Shaping a minibinder against a WbuC family cupin

A leucine sits in a loop of otherwise polar residues, with a threonine and a glutamate just before it. That loop, a neighbouring strand and a helix form most of our site on the target, a cupin fold metalloprotein of the WbuC family from Pseudomonadota. Every structure here is computed, and every change in binding is a prediction rather than a measurement.

Here is the target: MLNIDDVLLSALQQQAKASPRRRAHRNIHTELSDPVQRLLIAIEPDSYVKPHRHLDAAKWELFLVLKGRIAALIFDEEGRIEKRMMLSTTSGGQLGFEIPPGVWHCVVALEPDTLFFEVKPGPYVQPTDKDFARWAPNEGEAACASFLQWFVGGEVGSEPPV

And here is the starting binder, 89 residues long: GFKELFEKFFEELGEIFEDFFEQVKELFEDFGRALEYLKEEKKKNKGISESEFRSIYRVIFENFLQDLRMILQNFEMRLESAFEDFMNQ

Co-folded model of the target and the binder:
Amino acid sequence: MLNIDDVLLSALQQQAKASPRRRAHRNIHTELSDPVQRLLIAIEPDSYVKPHRHLDAAKWELFLVLKGRIAALIFDEEGRIEKRMMLSTTSGGQLGFEIPPGVWHCVVALEPDTLFFEVKPGPYVQPTDKDFARWAPNEGEAACASFLQWFVGGEVGSEPPV
Amino acid sequence: GFKELFEKFFEELGEIFEDFFEQVKELFEDFGRALEYLKEEKKKNKGISESEFRSIYRVIFENFLQDLRMILQNFEMRLESAFEDFMNQ
Repeated sequence: MLNIDDVLLSALQQQAKASPRRRAHRNIHTELSDPVQRLLIAIEPDSYVKPHRHLDAAKWELFLVLKGRIAALIFDEEGRIEKRMMLSTTSGGQLGFEIPPGVWHCVVALEPDTLFFEVKPGPYVQPTDKDFARWAPNEGEAACASFLQWFVGGEVGSEPPV
Repeated sequence: GFKELFEKFFEELGEIFEDFFEQVKELFEDFGRALEYLKEEKKKNKGISESEFRSIYRVIFENFLQDLRMILQNFEMRLESAFEDFMNQ
């Protein structure tokens, strides 16, 4: 039995703060073959998540915020922001959203100690280059900082930084 | 030919092993960073208690073990796939 309690969530937040990626996950499923992949994520505002999609027609992805605040972004094929959603447990934001397969997306934390829950169909499939946006930098590249600022403040219709 | 088939197979195996060792290395480094952060939290003036430290440490260690098991599962799956592909050539 796995309890999702304050100790688990606090540990996850500390792991995120300690990580060079500034985020951490906890898989609730115990096998990569589990038909329902579900995980908790702690993420800090300076964590850059490269825009990605799931090409498999069965690979929807559900997000629910548990604490803090997230901007969720949907992009077109060229990287233009098509939709921006505020996720929060407080008024002024929605609790979550579900992404259909094939949709370019990413999230950015707008508050420290942000936590969210993610559910997607299994089995686990290792991502390939085609699952990541070619117009966005890889983690660790200098351009990540400007992209992160754009994720936080970019308007619908705006194009990626050059 | 057989030479090309063996060369492709061993190149694939090399990649699988390289990825595995890199993932294990990163896991141990992440675990070490998490423990160091936790130790610093305990040393602060309004820091966490010994009881809180032990509870959080246990969760970090359990997550480390789970991640290690996931890495081992992925490694096994990739090896099985590579051998199956080779045997079906």

The binder's first helix meets the target around Q14 to P20. Its second runs from the target's V7, past N27, to that leucine, L32. Swaps are always in the binder, and the residues they touch are the target's. Each trial is compared with the template, the best design so far.

Trial 1 makes the swaps Y37->F, I60->L, D67->N and N74->G. Y37 lies against the target's Q14, K17 and A18, I60 rests on Q15, D67 grazes H25, and N74 hydrogen bonds to Q126. The set is expected to hurt, so the template stays. F37 and N67 keep the old contacts and L60 adds A11, but G74 only brushes L32. Glycine gives up the bond to Q126 and tends to destabilize a helix, which may explain the loss.

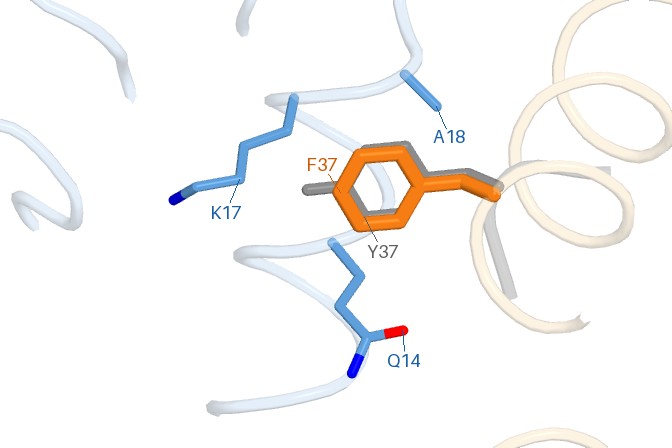
Y37->F beside target Q14, K17 and A18, with the old side chain gray, the new one orange and the target's residues blue. The close-ups each come from a single predicted structure, whose polar contacts are dashed; the text counts only contacts that most of the models share.

Trial 2 combines Y37->F with L38->Y, N63->L and R69->P. Next to Y37, L38 skims the target's Q14, while N63 hydrogen bonds to Q15 and R69 forms a salt bridge with E31. This is expected to hurt badly, and no reliable complex emerges. Proline within the second helix is a natural suspect, as is the loss of polar partners for Q15 and E31.

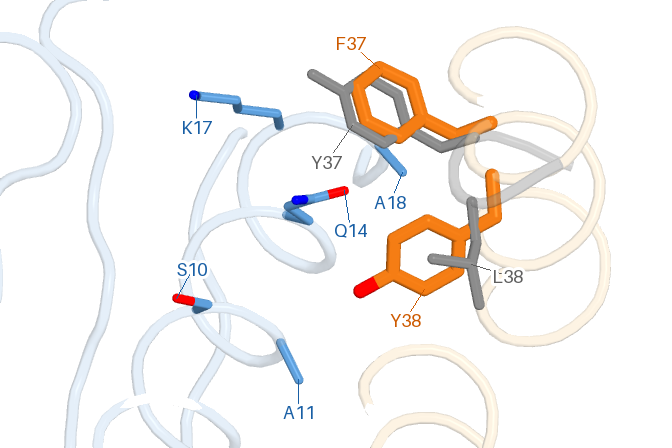
Y37->F and L38->Y with target S10, A11, Q14, K17 and A18.

In trial 3 we have R33->L, Y37->R, E62->G and Q66->M. R33 rests on the target's A18 and P20, Y37 on the helix, and E62 just reaches R26. Q66 lies on N27 and bonds to its backbone. The expected effect is about neutral, and the template stands. L33 and R37 keep their predecessors' contacts, with R37 adding a hydrogen bond to Q14. G62 loses touch, and M66 trades N27 for packing on T30. Gains and losses may cancel.

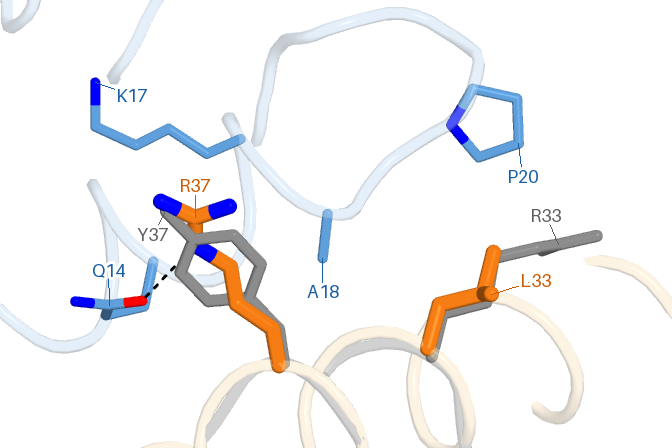
Y37->R and R33->L with target Q14, K17, A18 and P20.

Trial 4 pairs R33->L, at the target's A18 and P20, with Q66->H, at N27. The pair is expected to help, and becomes the template. L33 covers the same nonpolar patch without a charge. H66 packs against R26, N27 and T30, hydrogen bonding to R26 and to the backbone of N27 and H29. Elsewhere, binder D19 bonds to target Q126 and binder E26 pairs with target R21. Histidine's compact ring, able to donate and accept hydrogen bonds, plausibly suits this polar stretch, though neither swap is tested alone.

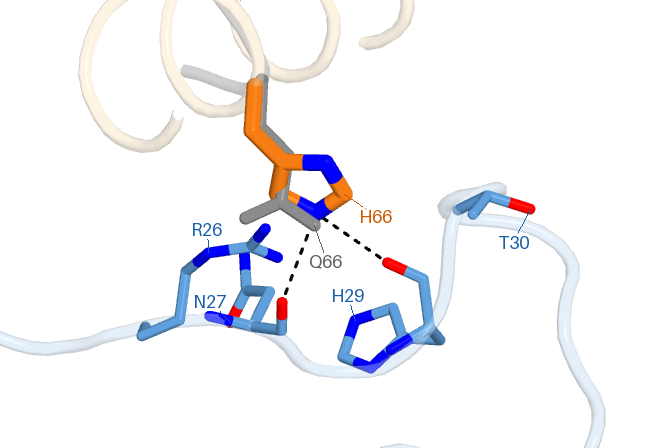
Q66->H with target R26, N27, H29 and T30.

Trial 5 tries M70->V and R78->K in the second helix, where M70 covers the target's T30 and L32 and R78 leans on Q126. We expect this to hurt severely. K78 hydrogen bonds to Q126, but V70 reaches only L32, and the binder loses the new links from D19 and E26, along with V59's contact with target V7. Valine may be too short here, and its branching is less comfortable in a helix.

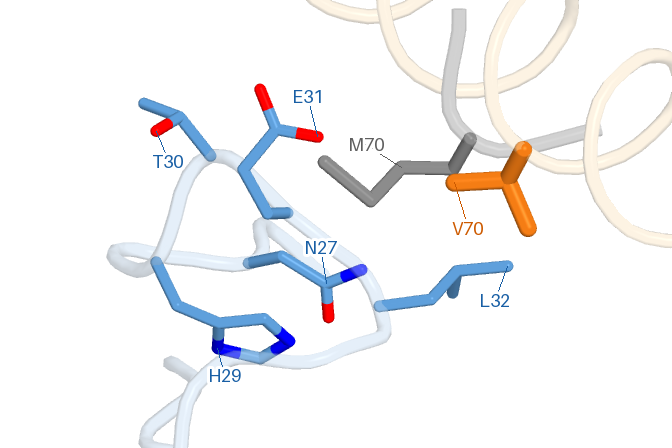
M70->V with target N27, H29, T30, E31 and L32.

Trial 6 brings E26->K, L33->K, Y37->V and I56->N. E26 pairs with the target's R21, L33 sits on A18 and P20, Y37 spans Q14 to A18, and I56 touches A11 and Q14. Together they are expected to hurt greatly, leaving no trustworthy pose. Likely contributors are a positive charge facing R21 and poorer nonpolar cover for the target's helix.

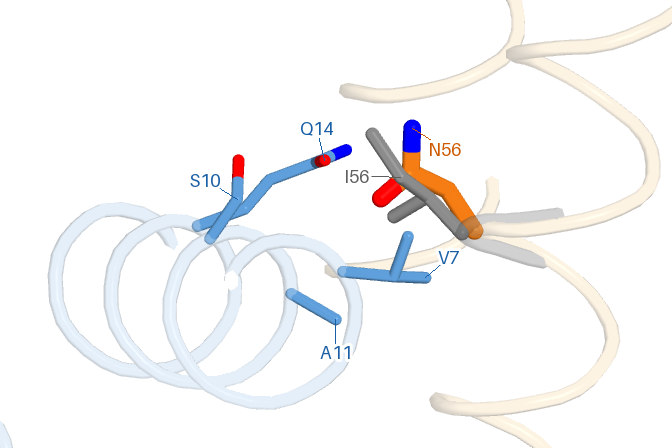
I56->N with target V7, S10, A11 and Q14.

Trial 7 consists of S55->W, N74->V, M77->I and R78->S. S55 grazes the target's V7, N74 and M77 both touch L32, and N74 and R78 engage Q126. The combination is expected to hurt. W55 packs on V7, V74 on L32 and Y124, and I77 on L32, while S78 hardly reaches Q126. The extra packing apparently cannot repay lost polar links, from binder positions 19 and 74 to Q126, from 26 to R21 and from 73 to E31.

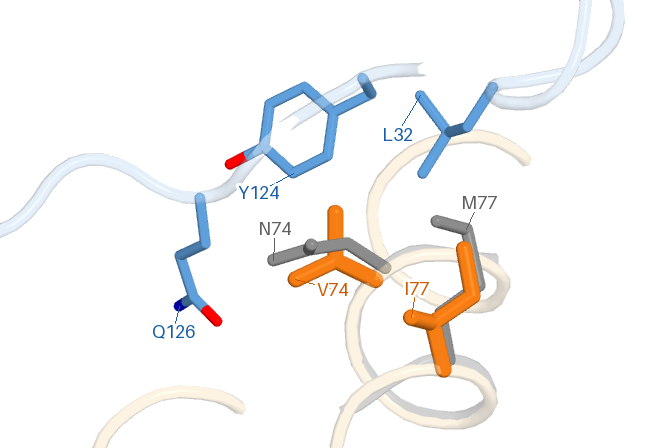
N74->V and M77->I with target L32, Y124 and Q126.

For trial 8 the swaps are L38->V, E52->R, R69->K and R78->Q. In this template L38 skims the target's Q14, E52 has no lasting contact, R69 merely brushes T30, and R78 leans on Q126. These are expected to help, and all four enter the template. R52 forms a salt bridge with D6 and a hydrogen bond with S10. K69 pairs with E31 and bonds to the T30 backbone. V38 settles on Q14, while Q78 eases away from Q126. Matching the target's acids at both ends of the binder's second helix is a likely source of the gain.

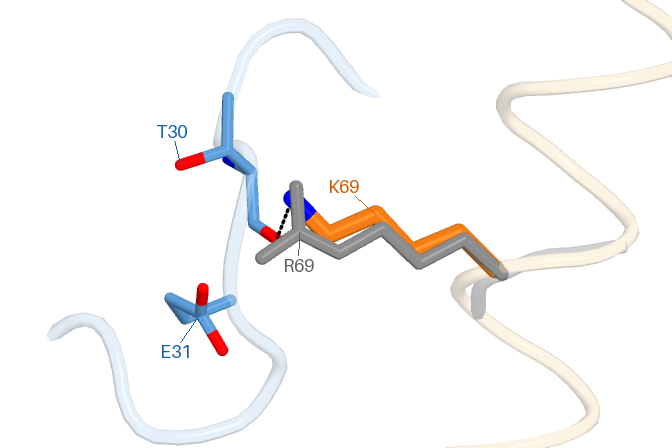
R69->K with target T30 and E31.

Trial 9 tests E26->Q, R52->K, S55->F and Q73->F. E26 pairs with the target's R21, R52 holds D6 and S10, and S55 touches V7. Q73 packs against the loop, bonding to E31 and the backbone of T30 and L32. The variant is expected to hurt heavily, and cannot be docked with confidence. A phenylalanine side chain can make none of Q73's hydrogen bonds, and neutral Q26 cannot form a salt bridge, so both may contribute.

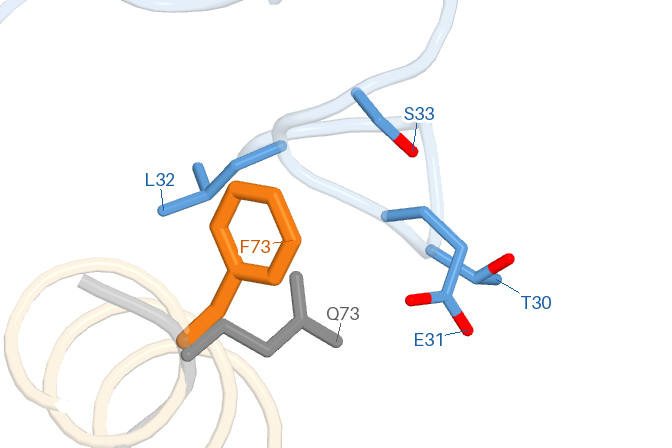
Q73->F, overlaid on the template's pose, with target T30, E31, L32 and S33.

Trial 10 puts in Y37->W, R52->Y, H66->W and Q78->H. Y37 lies along the target's helix, R52 holds D6 and S10, H66 nestles between R26 and T30, and Q78 grazes Q126. The expectation is that they hurt. W37 keeps its contacts, H78 packs on Q126, and W66 retains the backbone bonds but not the bond to R26. Y52 only skims S10, and K69 parts from E31. Losing the pairings with the target's acids may outweigh a new salt bridge from binder D30 to target R21.

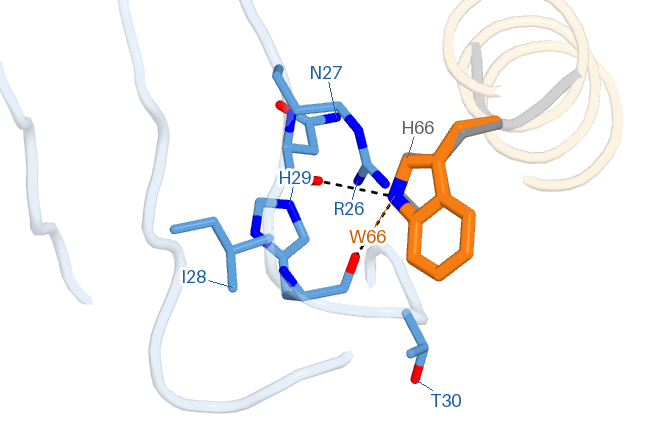
H66->W with target R26, N27, I28, H29 and T30.

Trial 11 makes L33->F, over the target's A18 and P20, and M77->I, over L32. Little difference is expected, so we keep the template. Both new side chains touch the same partners, and binder D30 again pairs with target R21. These spots seem to tolerate different nonpolar shapes.

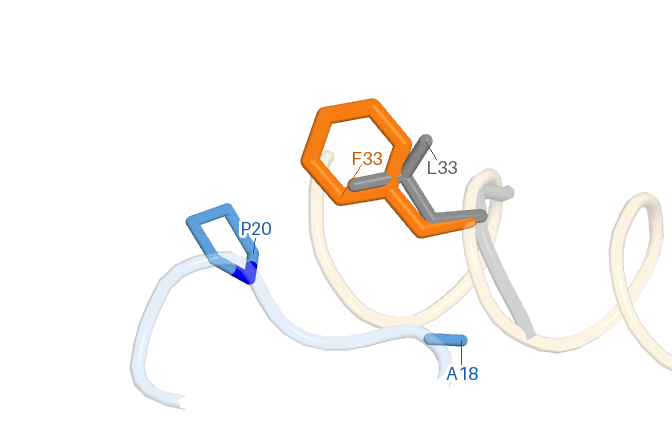
L33->F with target A18 and P20.

Trial 12 has D30->N, at the fringe of the target's S19 and P20, and M70->L, on T30 and L32. This is expected neither to help nor to hurt appreciably, and the template is unchanged. N30 stays peripheral. L70 spreads across N27, T30, E31 and L32, but K69 lets go of T30 and E31. Leucine seems to supply the reach that valine lacked, perhaps offsetting those lost bonds.

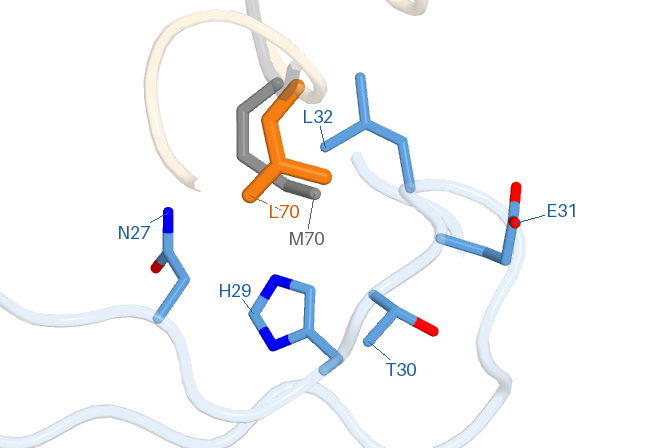
M70->L with target N27, H29, T30, E31 and L32.

Trial 13 joins Y37->N, on the target's Q14, K17 and A18, with Q73->M, which is bonded into the T30 to L32 loop. Expect this pair to hurt. N37 hydrogen bonds to Q14 and touches A18, but misses K17. M73 still packs on E31 and L32 without the hydrogen bonds, and neighbouring K69 loses its grip too. The loop probably needs polar partners as well as cover, although the smaller residue at 37 may share the blame.

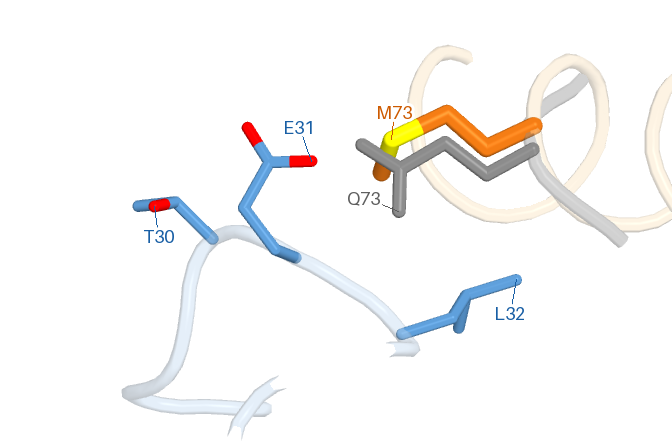
Q73->M with target T30, E31 and L32.

In trial 14 come Q23->Y, E41->L, H66->D and Q78->I. Q23 and Q78 graze the target's Q126, E41 grazes Q14, and H66 bonds to R26 and the nearby backbone. These swaps are expected to hurt. Y23 gains a hydrogen bond to Q126, L41 packs on Q14, and I78 remains marginal. D66 only rests against R26, and binder E26 loses target R21. Aspartate is short and normally cannot donate hydrogen bonds, which could explain the vanished backbone contacts.

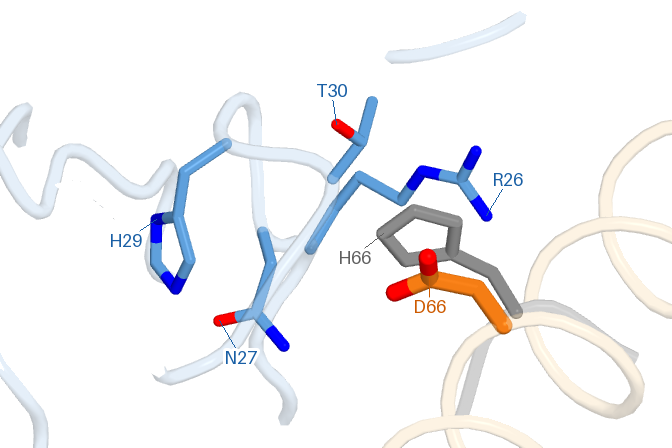
H66->D with target R26, N27, H29 and T30.

Trial 15 uses D19->A, E41->D, R52->I and H66->Y. D19 and E41 lightly touch the target's Q126 and Q14 respectively, R52 holds D6 and S10, and H66 bonds along R26 to H29. This set is expected to hurt a great deal. D41 still grazes Q14, A19 and I52 lose contact, Y66 merely packs on R26, and binder E26 separates from target R21. Giving up the polar anchors at 52 and 66 together is a plausible cause.

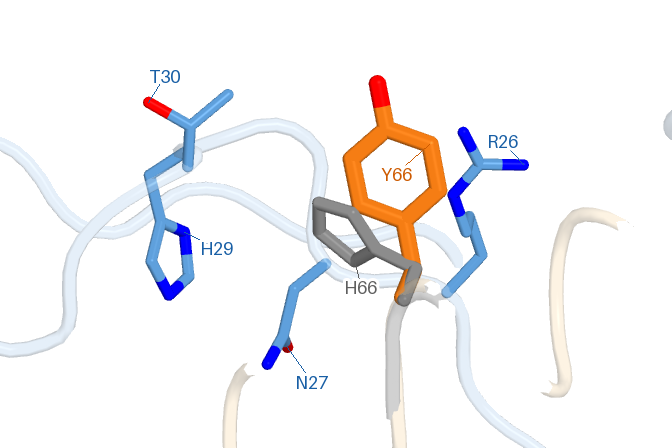
H66->Y with target R26, N27, H29 and T30.

The best design overall is the template from trial 8, carrying R33->L, L38->V, E52->R, Q66->H, R69->K and R78->Q. It is predicted to bind better than the start, with a confidently modelled interface.

Its sequence is: GFKELFEKFFEELGEIFEDFFEQVKELFEDFGLALEYVKEEKKKNKGISESRFRSIYRVIFENFLHDLKMILQNFEMQLESAFEDFMNQ

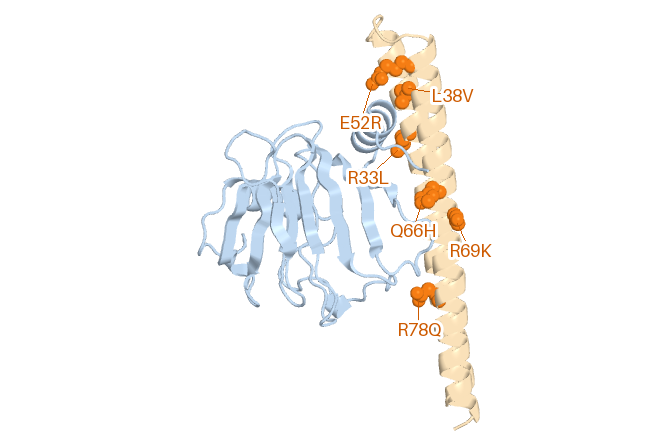
The whole final complex, with the target pale blue, the binder pale orange and the side chains that differ from the start as orange spheres.

So what does this target want? Remembering that the swaps always come in groups, the predictions favor polar anchors with nonpolar packing between them. The binder's histidine at 66 and glutamine at 73 hydrogen bond along the target's R26 to L32, including its backbone, while asparagines at 63 and 74 meet Q15 and Q126. Charges are best matched, with arginine at 52 for the target's D6, lysine at 69 for E31 and glutamate at 26 for R21.

For packing, the predictions favor methionine or leucine at 70 and methionine or isoleucine at 77 over the target's L32, and leucine or phenylalanine at 33 over A18 and P20. The target's helix takes a large side chain at 37, such as tyrosine, and aliphatic ones at 38, 56, 59 and 60. They argue against proline at 69, glycine at 74, short side chains at 37 or 70, and trading the hydrogen bonds at 52, 66 or 73 for bulk.